Mutating a minibinder against a Filomicrobium histidine kinase

The target is a histidine kinase from Filomicrobium, possibly a single domain of it.

Target sequence: MSPLDDTPSPAIDLAFLQRYTLGDADLQKEILELFAAQLETSLGKLKSAETAQEWLRAAHTLKGSARTVGAGSLADSAQAAESISDPSDPDSRHKAFVVIEREAQAVAAFLSAHRP

Starting minibinder: SIENMLRRLDEKGFEVVIAIRAEENGEDVWKLVVIVEVDGIERAVLFIVNEEKVEVKAKAKNMSKEKKKEFEELFKSML

The two are predicted to dock like this:
Amino acid sequence: MSPLDDTPSPAIDLAFLQRYTLGDADLQKEILELFAAQLETSLGKLKSAETAQEWLRAAHTLKGSARTVGAGSLADSAQAAESISDPSDPDSRHKAFVVIEREAQAVAAFLSAHRP
Amino acid sequence: SIENMLRRLDEKGFEVVIAIRAEENGEDVWKLVVIVEVDGIERAVLFIVNEEKVEVKAKAKNMSKEKKKEFEELFKSML
């Protein structure tokens, strides 16, 4: 019987975020609130992107902020969106966006459940 | 301008993790979360930037007033 150590990763790895905040709980809280607000903006930019350049810029920004706050699965979906073979094609962007939106919903749920 | 500041932060190697418009005391501001290095340690600092007043305030309780002032003046010069 395999051990059950494959617990799903949390949407945000708070221990990872603590590396940058050095135990400043008030700063950590504010960073997460700001990230939630920026996530809404990033999703809007990705959804409304009309060019490859708009898409790639928005995906790159989301990847960076998601990595720093410890939202690893969301960051991976943004990396995949940044790396699609045809970012000028709306269908290719939409397929990547669906994955990002799913991971963003998991992050939003995590943030709601872990409010202090 | 905030656009000029963000460009110059990137040129100097500062990683801006979050940049969001907000309102503080009825004024439009930008809230920036920037990774900075202090005493060999990278850390996140929140900066409140008021373009109109040309003001930058750093919020980090584990940083000296002198170091906050240093970053505030540097970033202010980039607006």

All structures and binding changes described here are computed predictions, not laboratory measurements.

What does R43V do to the starting binder, our first reference?

Result: Predicted affinity falls. Valine, in the binder's third strand, lies against the target's Leu22 just as arginine did. Farther away, the binder's Lys59 loses its salt bridge to the target's Glu30, so the cost may be indirect.

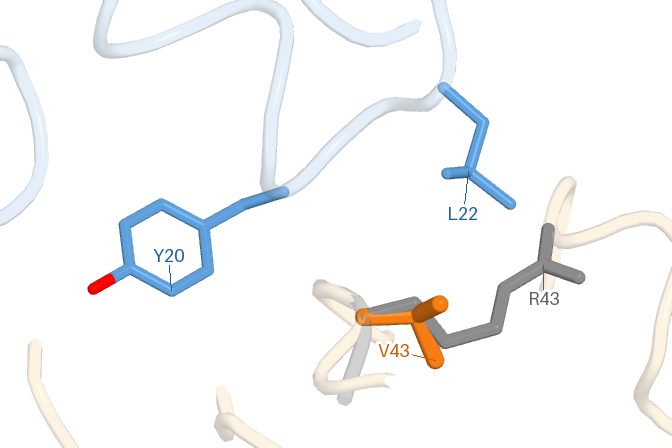
R43V beside target Tyr20 and Leu22, with the old side chain gray, the new one orange and target residues blue. Dashes in these pictures mark polar contacts in a single prediction; the text counts only contacts that most of the models share.

How does the neighbouring mutation E42P fare?

Result: Predicted affinity is about the same, and the reference stays. Glutamate only grazed the target's Arg19 and Tyr20, whereas proline rests on Tyr20. The binder's Lys61 also pairs with target Asp26, without a net benefit.

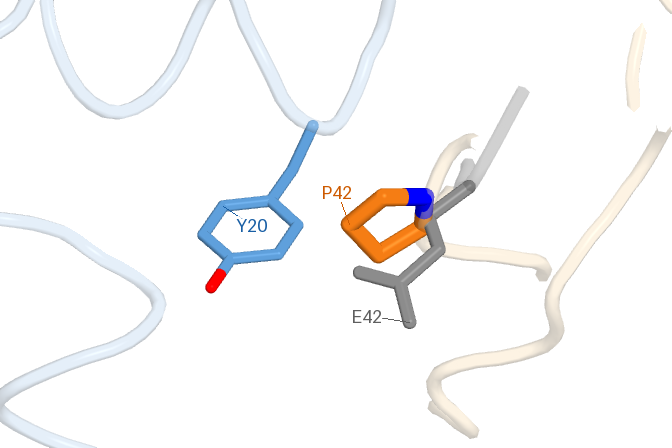
E42P with target Tyr20.

What happens with V17T + I20V, both in the first strand?

Result: The predicted effect is positive, and this becomes the reference. Threonine keeps valine's backbone hydrogen bond to the target's Gln38 and its contact with Thr68, while adding a hydrogen bond to Thr68. A hydroxyl on a valine-sized side chain plausibly suits that polar neighbour. The binder's Val20 trades contact with target Ala37 for Leu34, so either mutation could be responsible.

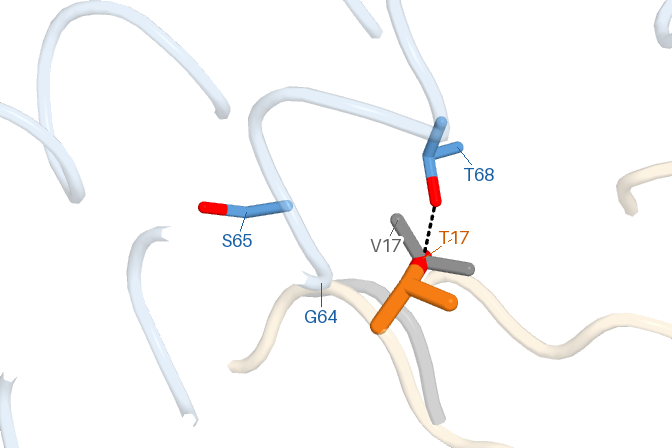
V17T with target Gly64, Ser65 and Thr68.

Does K59R, in the fourth strand, change anything?

Result: Predicted affinity holds roughly steady, leaving the reference in place. Arginine forms the same salt bridge to the target's Glu30 as lysine, suggesting that either positive side chain serves.

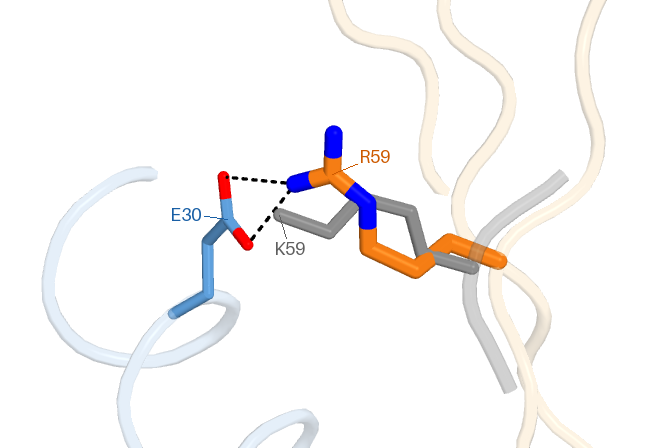
K59R with target Glu30.

What about T17H + R43W + N62I?

Result: This is expected to be a weaker binder. His17 still hydrogen-bonds to the target's Thr68 but loses the backbone bond to Gln38. Trp43 spreads over target Tyr20 and Leu22, and Ile62, in a binder loop, keeps asparagine's contact with Leu22. The binder's Lys61 lets go of target Asp24, and the lost polar contacts may outweigh the added hydrophobic surface.

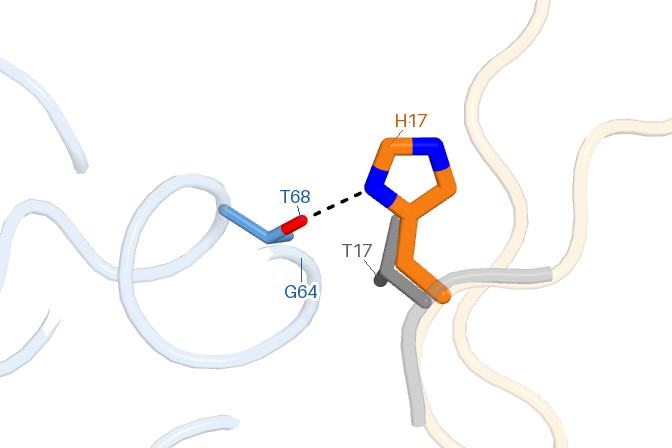
T17H with target Gly64 and Thr68.

How does the binder respond to A19P + N62E?

Result: Predicted affinity falls sharply. Ala19 formed a backbone hydrogen bond with the target's Gln38. Proline, which has no amide hydrogen and fits strands poorly, does not, and the binder's nearby Thr17 loses its hydrogen bonds too. Glu62 hardly reaches target Leu22. A distorted first strand is a likely cause, though both mutations may contribute.

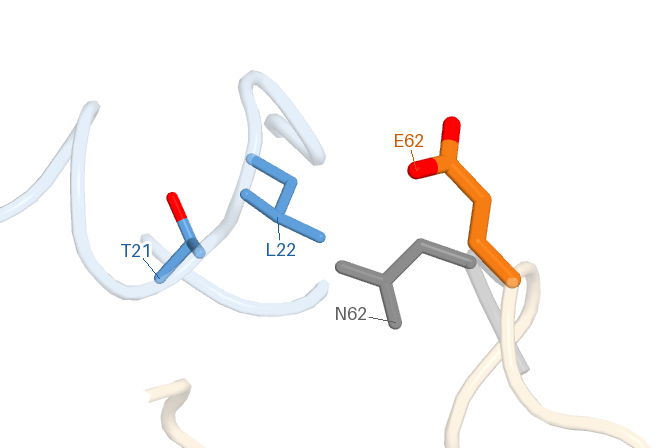
N62E with target Thr21 and Leu22.

And A19M on its own?

Result: Predicted affinity rises, giving a new reference. Methionine keeps alanine's backbone hydrogen bond to the target's Gln38 and adds no steady contact. The gain belongs to this mutation, but the contacts do not explain it.

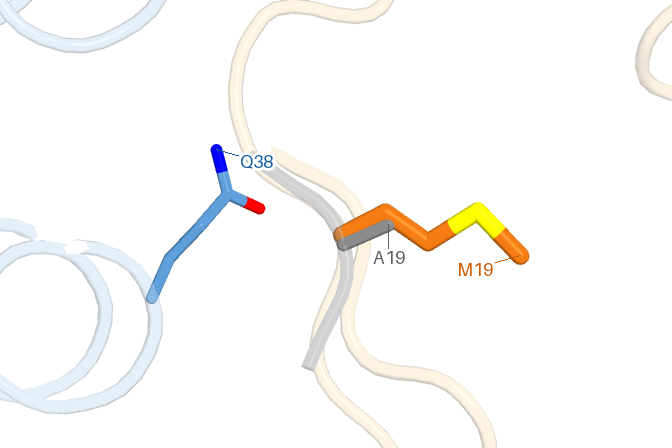
A19M with target Gln38.

What follows from K31L + I35Y + R43M?

Result: The predicted effect is strongly negative, and the binder sits differently on the target. In the second strand, Leu31 touches target Ile31 and Leu34 but cannot replace lysine's salt bridge to Glu30. Tyr35 extends from target Tyr20 to Leu22, which Met43 now only brushes. The missing charge may have helped orient the binder.

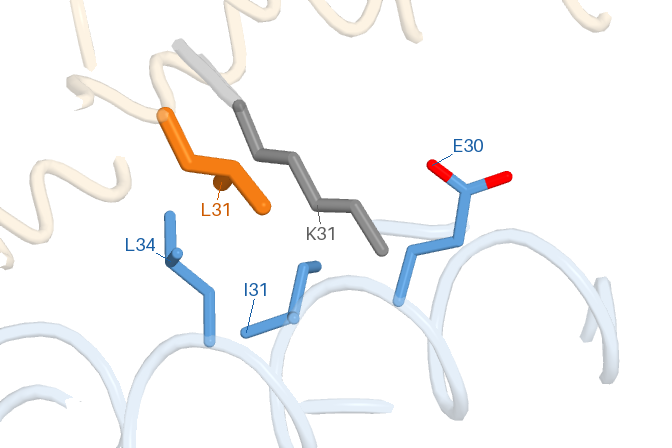
K31L with target Glu30, Ile31 and Leu34, the old binder laid onto the new pose.

Where does T17K + A44Q lead?

Result: Predicted affinity falls steeply. Lys17 still touches the target's Thr68 but gives up threonine's hydrogen bonds to Thr68 and Gln38. Gln44, in the third strand, keeps alanine's backbone pairing with target Tyr20 and bonds to the backbone of Thr68, while the binder's Ile35 leaves Tyr20. The new bond evidently does not compensate.

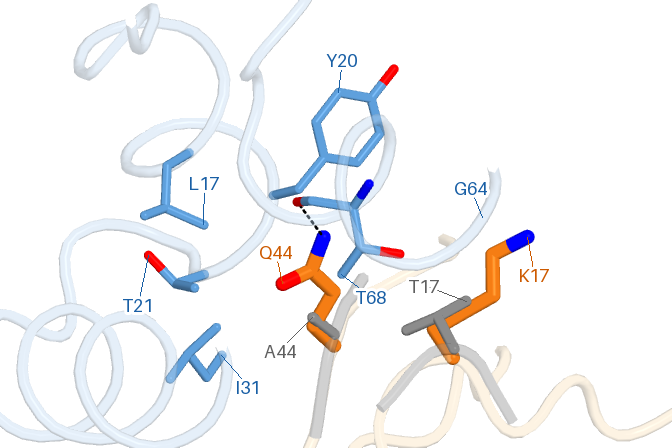
A44Q and T17K with target Leu17, Tyr20, Thr21, Ile31, Gly64 and Thr68.

What is the effect of T17V + R43Q + K59A?

Result: A weaker binder is expected. Val17 loses the hydrogen bonds to target Thr68 and Gln38, while Gln43 maintains contact with Leu22. Ala59 cannot pair with target Glu30, and the binder's Lys31 loses its bridge there as well. These polar losses probably add up.

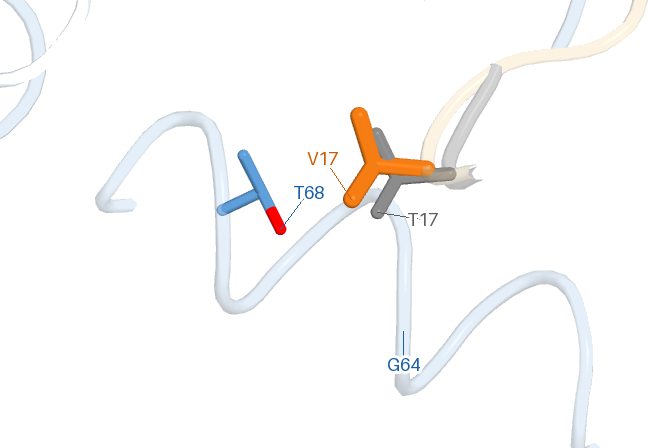
T17V with target Gly64 and Thr68.

How does V20M + E42R + A44Q compare with the reference?

Result: The predicted effect is heavily negative. Met20 reaches beyond the target's Leu34 to Ala37 and Gln38, and Arg42, like glutamate, scarcely meets Tyr20. Gln44 again bonds to the backbone of target Thr68 and now touches Ile31. A polar amide may be ill suited to this largely hydrophobic spot, although it is never tested alone.

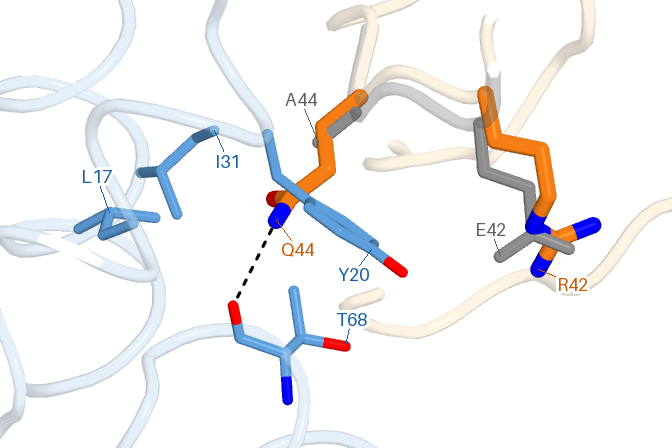
A44Q and E42R with target Leu17, Tyr20, Ile31 and Thr68.

What does T17V + I18F + A44Y do?

Result: Predicted affinity falls a long way. Phe18 keeps isoleucine's contact with target Phe35 and Ser65, but exchanges Leu34 for Gln38 and Thr68. Tyr44 touches target Leu17, Tyr20, Ile31 and Thr68. Meanwhile the binder's Val17 and Met19 lose their backbone bonds to Gln38, so the rings may be crowding the first strand out of position.

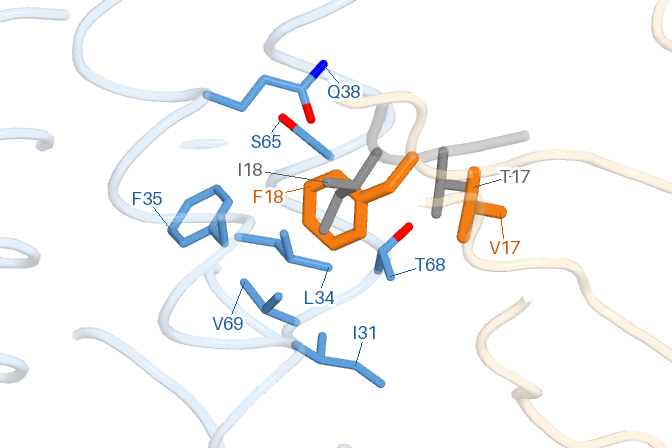
I18F and T17V with target Ile31, Leu34, Phe35, Gln38, Ser65, Thr68 and Val69.

What comes of M19A + R21E + K59P?

Result: The predicted effect is negative. Ala19 keeps the backbone bond to target Gln38 but undoes an earlier gain, and binder position 21 has no steady contact before or after. Pro59 loses the bridge to target Glu30, which the binder's Lys57 takes up. The following loop loses its hydrogen bonds to target Asp24 and Leu22, perhaps because proline reshapes it.

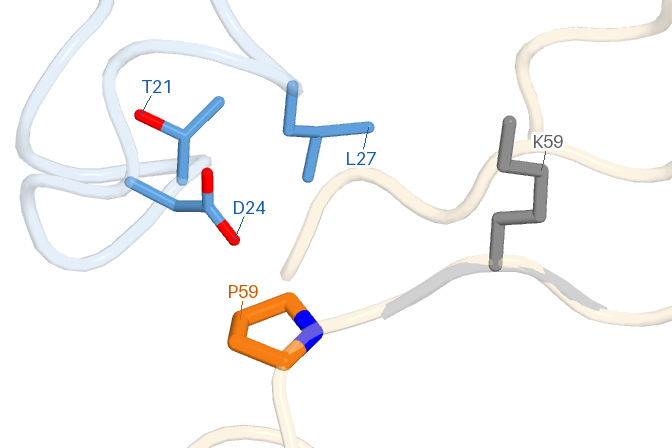
K59P with target Thr21, Asp24 and Leu27, the old binder laid onto the new pose.

How does T17I + V33G + K59Y turn out?

Result: It is expected to be a much weaker binder. Ile17 lacks threonine's hydrogen bonds, and Gly33 removes the second-strand side chain that lay against the target's Ile31. Neither Tyr59 nor the binder's Lys31 now pairs with target Glu30. Glycine may also loosen the sheet, but the causes cannot be separated.

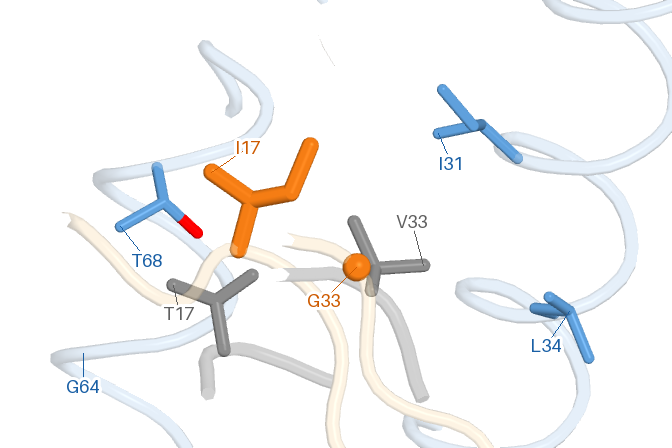
T17I and V33G with target Ile31, Leu34, Gly64 and Thr68.

What about T17S + V20Y + R43W?

Result: Predicted affinity falls markedly. Ser17 preserves the hydrogen bond to target Thr68 but not the backbone bond to Gln38. Tyr20 of the binder adds target Ala37 to its Leu34 contact, and Trp43 stays on Leu22. These modest contact changes do not readily explain so large a drop.

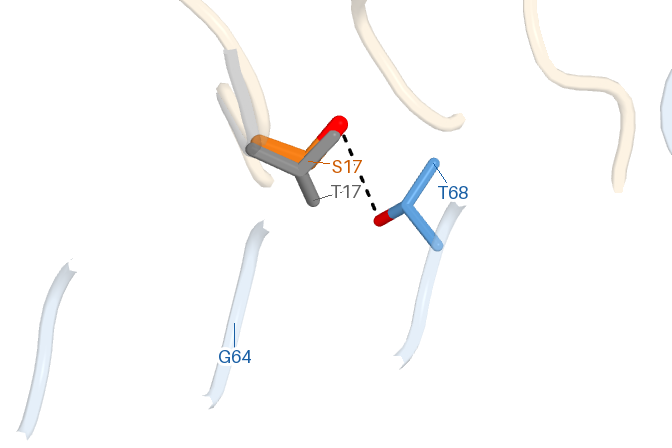
T17S with target Gly64 and Thr68.

What happens with I35P + R43Q + A44L?

Result: This is expected to be a stronger binder, and it becomes the reference. Leu44 retains the backbone pairing and side-chain contact with target Tyr20 and also reaches Ile31 and Thr68. Pro35 gives up isoleucine's contact with Tyr20, and Gln43 remains on target Leu22. Leucine plausibly fills hydrophobic space that alanine left empty, without glutamine's polarity or tyrosine's bulk, but the mutations share the credit.

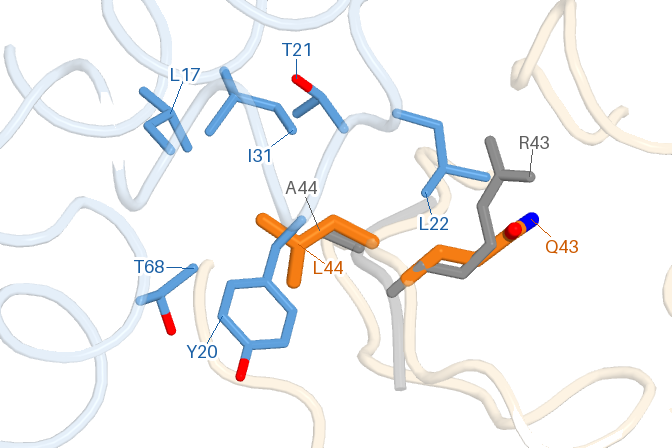
A44L and R43Q with target Leu17, Tyr20, Thr21, Leu22, Ile31 and Thr68.

How does E24R + Q43I fare?

Result: Predicted affinity falls. Arg24, in the first strand, removes a negative charge close to the target's Glu30 but makes no steady contact. Ile43 touches target Leu22 as glutamine did. As with R43V, the binder's Lys59 loses its bridge to Glu30, although Lys57 steps in here. Position 43 may tolerate such branched hydrophobic side chains poorly.

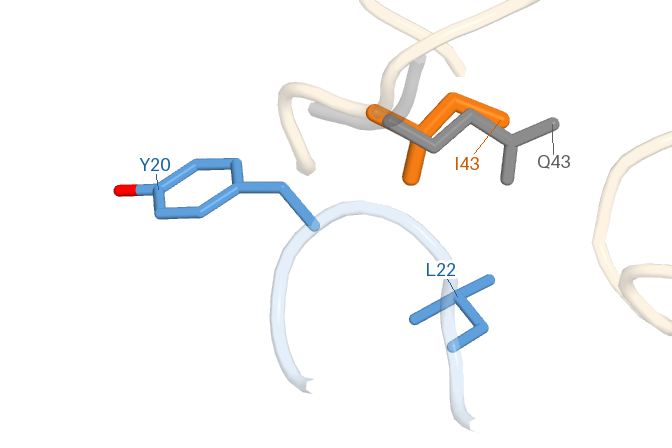
Q43I with target Tyr20 and Leu22.

The best design overall carries V17T + A19M + I20V + I35P + R43Q + A44L. Its modelled interface is confident, and its predicted affinity is far above that of the starting binder.

Final sequence: SIENMLRRLDEKGFEVTIMVRAEENGEDVWKLVVPVEVDGIEQLVLFIVNEEKVEVKAKAKNMSKEKKKEFEELFKSML

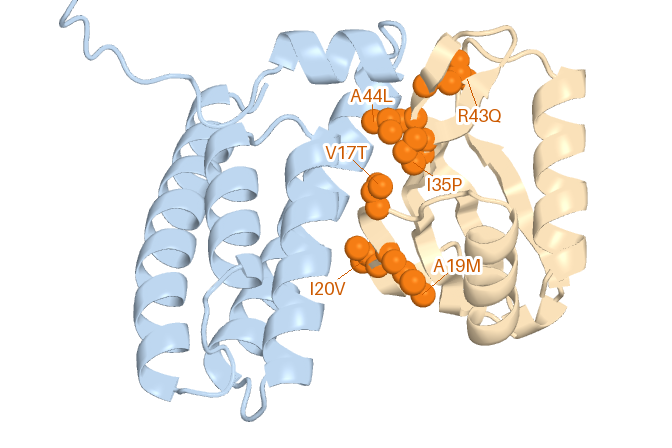
The final complex, with the target pale blue, the binder pale orange and side chains that differ from the start as orange spheres.

For this target, the predictions favor moderately sized hydrophobic side chains at the centre of the binder's sheet. Ile18 and Val20 cover the target's helical surface around Leu34, with Ile18 also reaching Phe35. Binder Val33, Leu44 and Leu46 meet the patch formed by target Tyr20, Leu27, Ile31 and Leu34.

Around that centre, they favor specific polar contacts: binder Thr17 bonded to target Thr68, and the backbones of binder Met19 and Leu44 bonded to target Gln38 and Tyr20. Positive charges at binder positions 31 and 59 pair with target Glu30, and the loop bearing Lys61 and Asn62 holds target Asp24 and Leu22. Glutamine or arginine at binder position 43 also rests on Leu22.

The predictions argue against valine or isoleucine at binder position 43. With less certainty, since these mutations come in groups, they also disfavor replacing Thr17, removing the positive charges near target Glu30, and placing proline at 19 or 59, glycine at 33, glutamine at 44 or aromatic rings at 18, 20 or 44. Extra contacts are no guarantee of higher predicted affinity, especially when they come at the expense of existing hydrogen bonds and salt bridges.